Substitutions in a minibinder against TsaE

The target is the tRNA threonylcarbamoyladenosine biosynthesis protein TsaE from Armatimonadota.

Target sequence: MSQFLATEADTFELARTYAPLWRAGDLVLLQGPLGVGKTTFVRYVADAMGFEGPVRSPTFTLIQALPTDPPIAHVDLYRLSSAQNIGIEDYRATHLVIVEWPERAPELLEEEGAWLLRFSFVEGGRSVDVSRIGVAE

Starting binder: MGPAEQEARKEELALRFGAALARVKLAAGDRRSEPELKRRGYNFFLRIYADVVEHYGGDVDRALEYLAPIVERLEAKARQ

A model of the two together, with the target as the first chain:
């Protein structure tokens, strides 16, 4: 389930394709190098869910709730220390949880049914692979 | 609403949210005590509330209007 993303317009269409599938309680994991478009994707998902304000990655607070429908908990684990308990599971009762840098909390990558979006740089743009953990294509 | 009414509404929603979240977590097998789960849920609501108020530029009425149905949906889930 790979696709080429030539411009941000393609990232916008990606968000519009997947956002309607997601509900409170779902877990969406975004992997990829710095600057590849993960936060841009979150902004477009939030827009599709009724929020038009700025979206910045919550690098220092790790989690930020966005006033969308369903509510989004936007998580950025880039700076996660081993001593922190950030409470991601508390949000799943009421929020769609979208996580950047999930490899910093590898148990998330074992969560059956979670959505995994792997972004990479390629010639001419980006590529994204969309899969479900523990679910055959 | 004026500030006293806003504070009362926030407190009402926070307490309802904490109670509903505690029931959901207990039903899912959480081993913490109900009073602890209620306190955690109350404080968790306040964190969400602060984020929503910030995103709405300090508009507390709009934040409370947004959050009220979220609390209601959680309460409905807690009754299942």
């Amino acid at each position: 389930m790979s696709q080429f993303l030539a411009t941000e317009a393609d990232t916008f269409e990606l968000a519009r394709t997947y956002a309607p599938l997601w509900r409170a309680g779902d877990l969406v994991l975004l992997q990829g190098p710095l600057g590849v478009g993960k936060t841009t994707f979150v902004r477009y998902v939030a827009d599709a869910m009724g929020f038009e304000g700025p979206v910045r990655s919550p690098t220092f607070t790790l989690i930020q709730a966005l006033p969308t429908d369903p509510p989004i908990a936007h998580v950025d684990l880039y700076r996660l220390s081993s001593a922190q308990n950030i409470g991601i599971e508390d949000y799943r009762a009421t929020h769609l949880v979208i996580v950047e840098w999930p490899e910093r909390a590898p148990e998330l990558l074992e969560e059956e049914g979670a959505w995994l979006l792997r972004f990479s740089f390629v010639e001419g743009g980006r590529s994204v692979d969309v899969s479900r953990i523990g679910v055959a294509e | 609403m004026g500030p006293a009414e806003q504070e009362a509404r926030k407190e009402e929603l926070a307490l309802r949210f904490g109670a509903a979240l505690a029931r959901v977590k207990l039903a899912a097998g959480d081993r913490r005590s109900e009073p602890e789960l209620k306190r955690r849920g109350y404080n968790f609501f306040l964190r969400i509330y602060a984020d929503v108020v910030e995103h709405y530029g300090g508009d507390v009425d709009r934040a409370l209007e947004y959050l009220a149905p979220i609390v209601e949906r959680l309460e409905a889930k807690a009754r299942q």

All structures and outcomes here are computed predictions, not laboratory measurements.

1. What does changing the binder's phenylalanine 44 to methionine, valine 52 to isoleucine and tyrosine 66 to phenylalanine do to the interaction? Prediction: it loosens greatly. In the starting binder, Phe44 rests against target Asp90 and Tyr91, Val52 meets target Pro67, and Tyr66 covers target Pro67 and Thr68, hydrogen bonding to the latter's backbone. The variant cannot be placed reliably, and no single substitution can be blamed. The start remains the parent sequence.

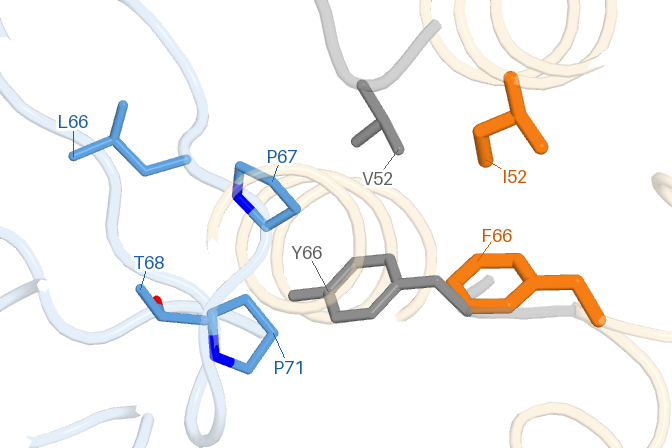
Tyrosine 66 to phenylalanine and valine 52 to isoleucine, overlaid on the parent pose, with old side chains gray, new ones orange, and target Pro67 and Thr68 blue. Here and below, any dashes link polar atoms that lie close in one sampled model; only those that persist from model to model count as bonds in the text.

2. Does aspartate 51 to isoleucine sacrifice binding strength? Prediction: no, strength is preserved. Binder Asp51 touches target Gln64 and Ala65 and hydrogen bonds to the Ala65 backbone. Isoleucine keeps only the Ala65 packing. Other contacts shift, and new salt bridges from binder Arg47 and Arg73 to target Asp90 and Asp69 may compensate. The parent stays.

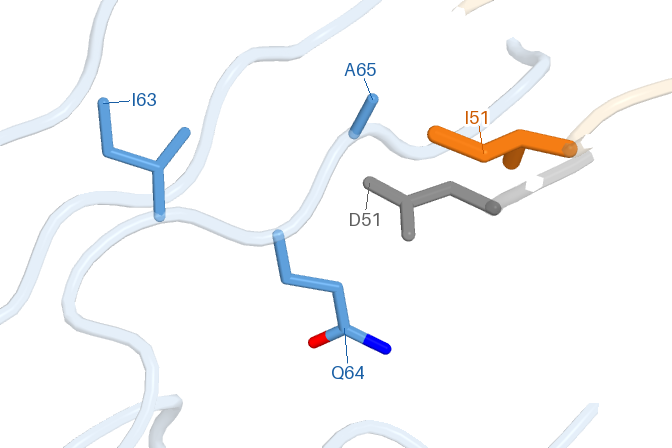
Aspartate 51 to isoleucine, beside target Ile63, Gln64 and Ala65.

3. Compared with the parent sequence, does histidine 55 to glycine improve binding? Prediction: yes, binding improves. Binder His55 lies against target Phe51, Leu66 and Pro67 and hydrogen bonds to the Ala65 backbone, whereas glycine only grazes target Phe51. These lost contacts do not explain the gain. The variant becomes the parent sequence.

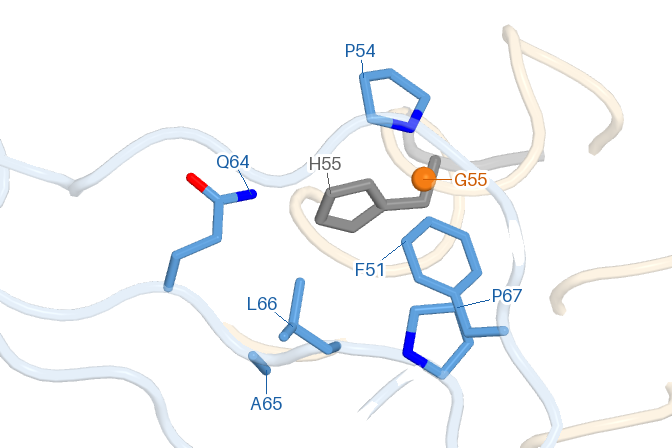
Histidine 55 to glycine, beside target Phe51, Ala65, Leu66 and Pro67.

4. How do phenylalanine 17 to tyrosine, proline 35 to serine and tyrosine 66 to isoleucine change binding? Prediction: they erode it severely. In the parent, Phe17 touches target Thr94, Pro35 has no lasting contact, and Tyr66 holds the target's Pro67–Thr68 loop. No dependable complex emerges to show which change matters, and all are dropped.

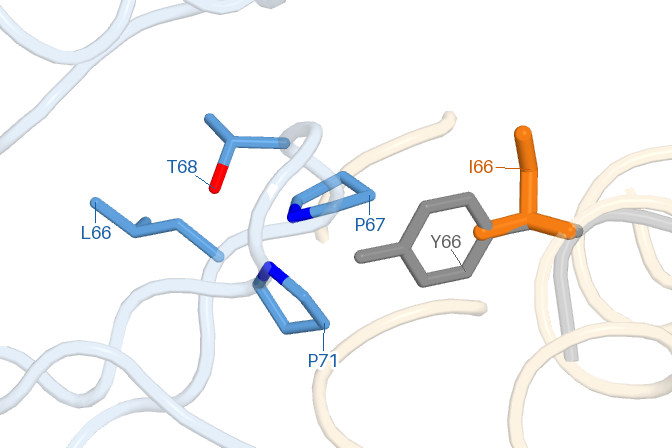
Tyrosine 66 to isoleucine, overlaid on the parent pose near target Pro67 and Thr68.

5. Imagine the parent with phenylalanine 17 to leucine, arginine 47 to alanine and leucine 74 to alanine. How does its affinity compare? Prediction: roughly unchanged. The smaller residues at binder positions 17 and 74 let go of target Thr94, while binder Arg47 only brushes the target in this parent anyway. Binder Ile48 gains packing against target Ala65 and Tyr91, possibly offsetting the losses. The parent is retained.

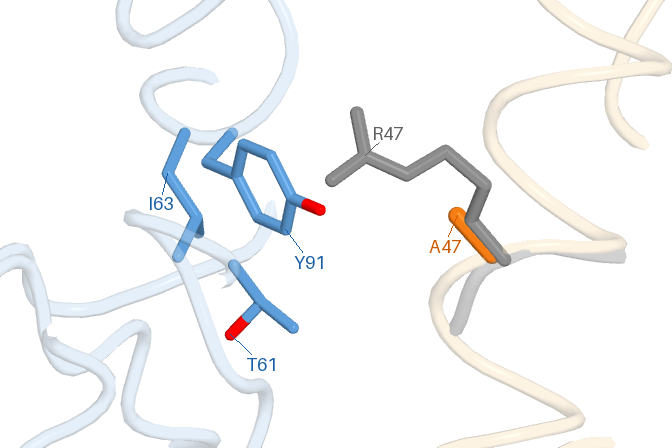
Arginine 47 to alanine, beside target Thr61, Ile63 and Tyr91.

6. Is it favorable to change glutamate 36 to aspartate, phenylalanine 44 to valine and tyrosine 66 to isoleucine? Prediction: no, strongly unfavorable. Binder Glu36 has no stable target partner, but the other substitutions remove the rings lying against target Tyr91 and Pro67. Shorter, branched side chains may fail to reach these surfaces. The variant finds no convincing placement and is set aside.

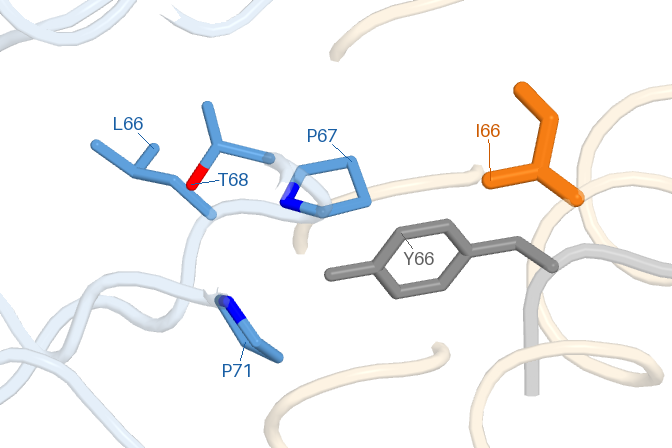
Tyrosine 66 to isoleucine, beside target Leu66, Pro67, Thr68 and Pro71.

7. What does aspartate 51 to phenylalanine do to the interaction? Prediction: it loosens sharply. Binder Asp51 sits on the second helix, against the target strand carrying Gln64 and Ala65. With phenylalanine, the binding geometry becomes uncertain. Since isoleucine is tolerated in round 2, albeit in an earlier parent, ring bulk is a likelier cause than lost charge. Aspartate stays.

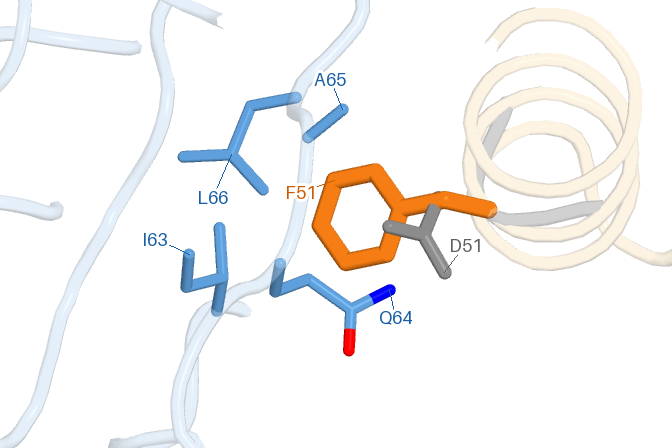
Aspartate 51 to phenylalanine, overlaid on the parent pose near target Gln64 and Ala65.

8. Does tyrosine 66 to isoleucine alone sacrifice binding strength? Prediction: yes, a great deal. Isoleucine offers neither a ring to lay against target Pro67 nor a hydroxyl for the Thr68 backbone, and no reliable complex is modelled. This substitution on the third helix could by itself account for rounds 4 and 6. Tyrosine stays.

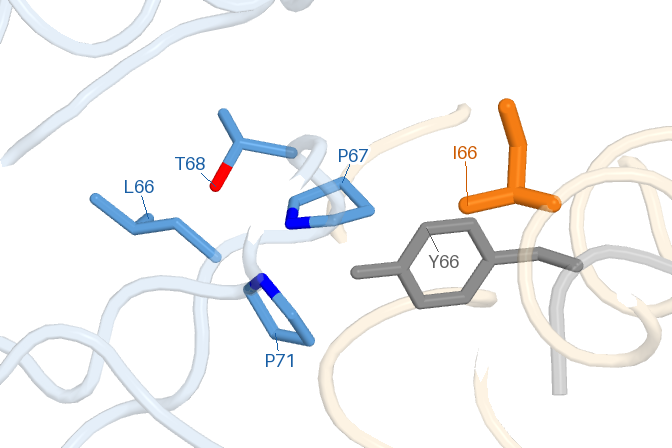
Tyrosine 66 to isoleucine, with target Pro67 and Thr68.

9. Relative to the parent, do phenylalanine 17 to aspartate, arginine 47 to isoleucine and aspartate 51 to valine improve binding? Prediction: no, it declines steeply. The binder gives up a ring against target Thr94 and a hydrogen-bonding group at target Ala65. Without a trustworthy structure or separate tests, the cause remains open. The parent is kept.

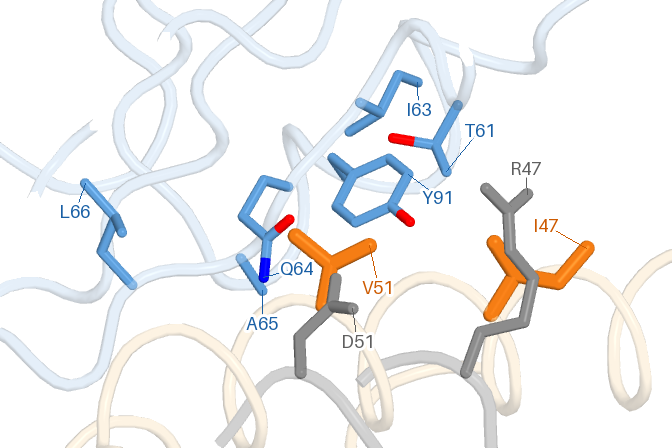
Aspartate 51 to valine and arginine 47 to isoleucine, overlaid on the parent pose near target Ile63, Ala65 and Tyr91.

10. How does tyrosine 66 to glutamine change binding? Prediction: it erodes binding heavily. Glutamine can form hydrogen bonds, yet the binder has no clear placement. Polarity alone apparently cannot replace a rigid ring that covers target Pro67 while presenting a hydroxyl to target Thr68. The substitution is dropped.

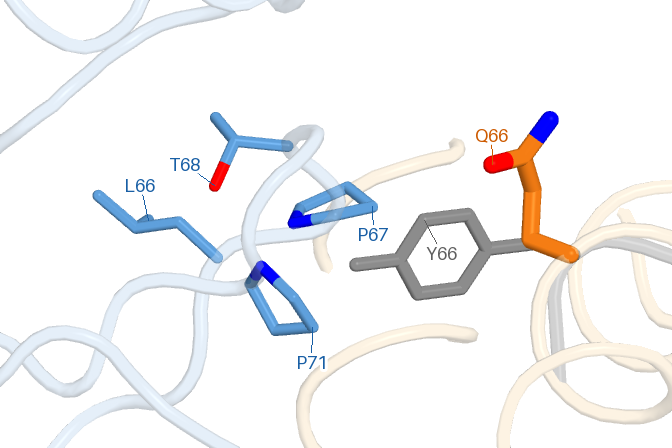
Tyrosine 66 to glutamine, overlaid on the parent pose near target Pro67 and Thr68.

11. Suppose the only difference is aspartate 51 to tyrosine. How does affinity compare? Prediction: far lower than the parent's. Aspartate's fit against target Gln64 and Ala65 gives way to an uncertain arrangement. As with phenylalanine, the ring is probably too large, and adding a hydroxyl brings no rescue. The parent stands.

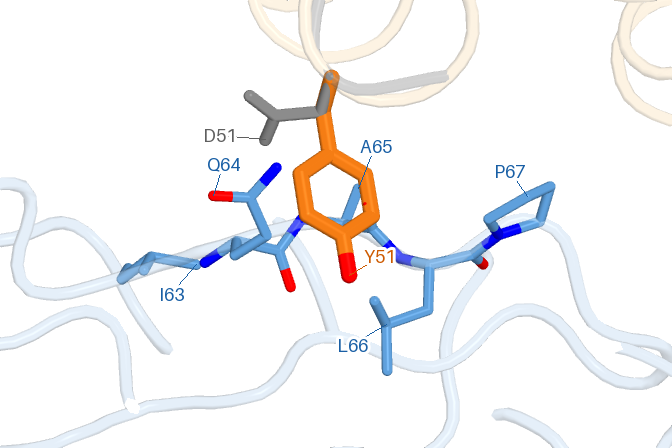
Aspartate 51 to tyrosine, overlaid on the parent pose near target Gln64 and Ala65.

12. Is lysine 77 to glutamate a favorable change? Prediction: neutral, neither helpful nor harmful. Either side chain on the binder's third helix only skims target Ala93, which may be why reversing the charge matters so little. Lysine is kept.

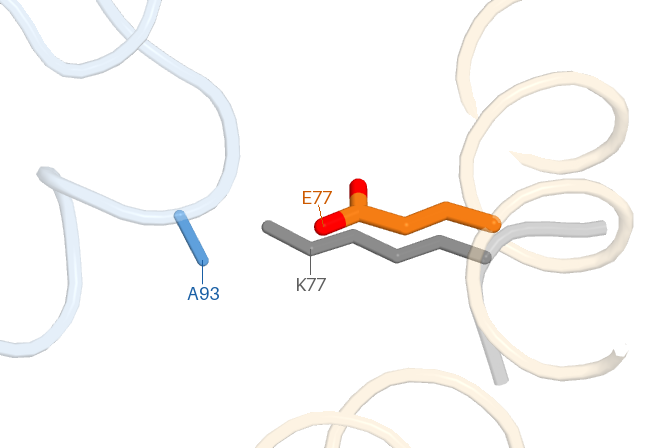
Lysine 77 to glutamate, beside target Ala93.

13. What do alanine 8 to arginine, glycine 18 to alanine and phenylalanine 44 to leucine do to the interaction? Prediction: they tighten it. Binder positions 8 and 18 have no lasting target contact before or after, and Leu44 keeps the packing against target Asp90 and Tyr91. Binder Lys25 gains packing with target Asp90, and binder Ile48 with target Ala65 and Tyr91, while binder Phe17 and Val52 lose theirs. Leucine may let its neighbors settle closer, and alanine may steady the first helix, but neither effect is isolated. All three substitutions enter the parent sequence.

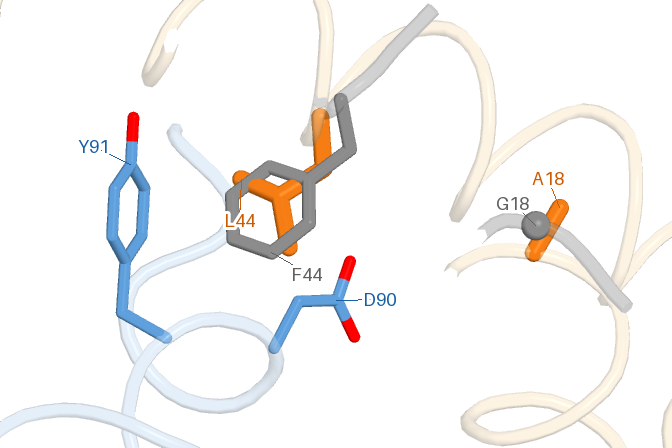
Phenylalanine 44 to leucine and glycine 18 to alanine, with target Asp90 and Tyr91.

14. Do leucine 46 to methionine, tyrosine 66 to histidine and isoleucine 70 to methionine sacrifice binding strength? Prediction: yes, strength is lost. Binder position 46 stays off the interface, Met70 preserves contact with target Pro71 and Thr94, and binder Val52 regains target Pro67. Binder His66 still covers target Pro67 and Thr68 but lacks the backbone hydrogen bond, a plausible though unproven cause. The parent is unchanged.

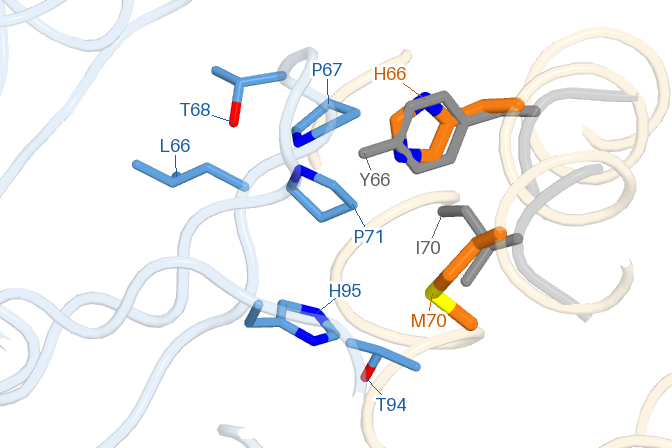
Tyrosine 66 to histidine and isoleucine 70 to methionine, beside target Pro67, Thr68, Pro71 and Thr94.

15. Does phenylalanine 17 to tyrosine improve on the parent's binding? Prediction: no, it is on a par. Binder Phe17 now hardly reaches target Thr94, whereas tyrosine packs against it and adds a hydrogen bond. That bond may merely repay the cost of taking polar groups out of water. Phenylalanine stays.

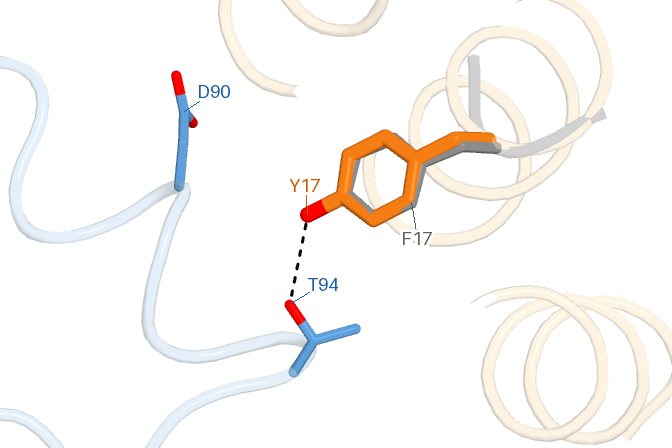
Phenylalanine 17 to tyrosine, beside target Asp90 and Thr94.

16. How does tyrosine 56 to asparagine change binding? Prediction: it leaves binding about as it is. Binder Tyr56 leans on target Pro67, which the smaller asparagine scarcely reaches, so this packing appears dispensable. The parent carries on.

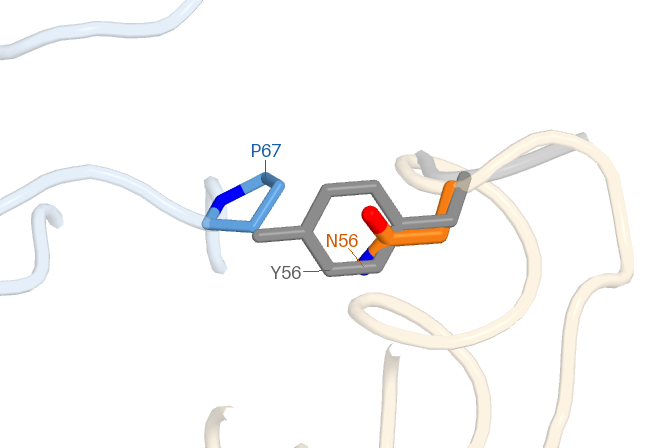
Tyrosine 56 to asparagine, beside target Pro67.

17. Picture a version with lysine 25 to asparagine, leucine 44 to isoleucine and tyrosine 66 to tryptophan. How does its affinity compare? Prediction: much lower. Asparagine cannot keep lysine's salt bridge to target Asp90, isoleucine alters the shape facing target Tyr91, and tryptophan brings a larger ring without tyrosine's hydroxyl for target Thr68. Any of these could contribute. The variant yields no credible complex and is not kept.

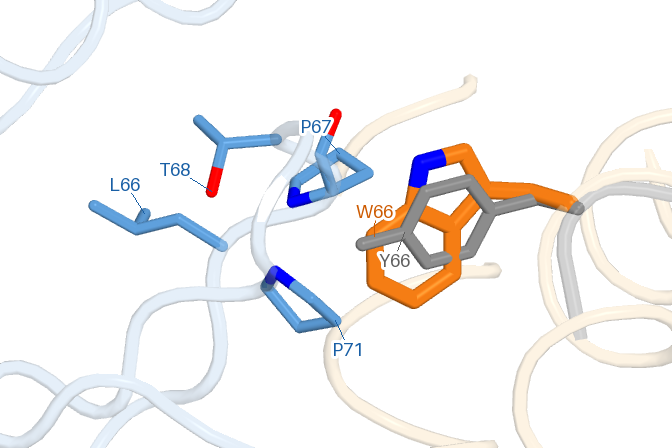
Tyrosine 66 to tryptophan, overlaid on the parent pose near target Pro67 and Thr68.

The best design overall comes from round 13. It carries Arg8, Ala18, Leu44 and Gly55 and is predicted to bind far better than the start.

Final sequence: MGPAEQERRKEELALRFAAALARVKLAAGDRRSEPELKRRGYNLFLRIYADVVEGYGGDVDRALEYLAPIVERLEAKARQ

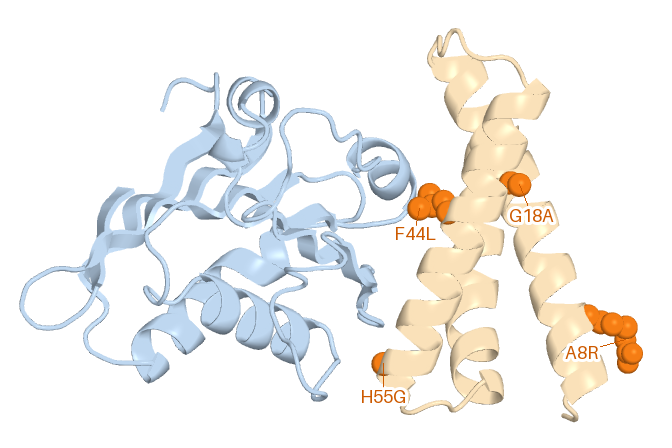
The final complex, with the target pale blue, the binder pale orange and side chains that differ from the start as orange spheres.

What does this target want from a binder? The predictions most clearly favor tyrosine at binder position 66, with its ring against target Pro67 and a hydrogen bond to the Thr68 backbone. In the best model, the binder's positive Lys25 and Arg40 pair with target Asp90, and its compact Asp51 bonds to the target's Ala65 backbone. Aliphatic side chains supply further packing: binder Leu44 and Ile48 at target Tyr91, and binder Ile70 at target Pro71 and Thr94. Of these, binder Arg40 and Ile48 are never varied, and Leu44 is favored only as part of a group.

The predictions also prefer glycine to histidine at binder position 55, and tolerate some change at 17, 47, 56, 74 and 77. They argue against replacing binder Tyr66 or putting an aromatic ring at binder position 51.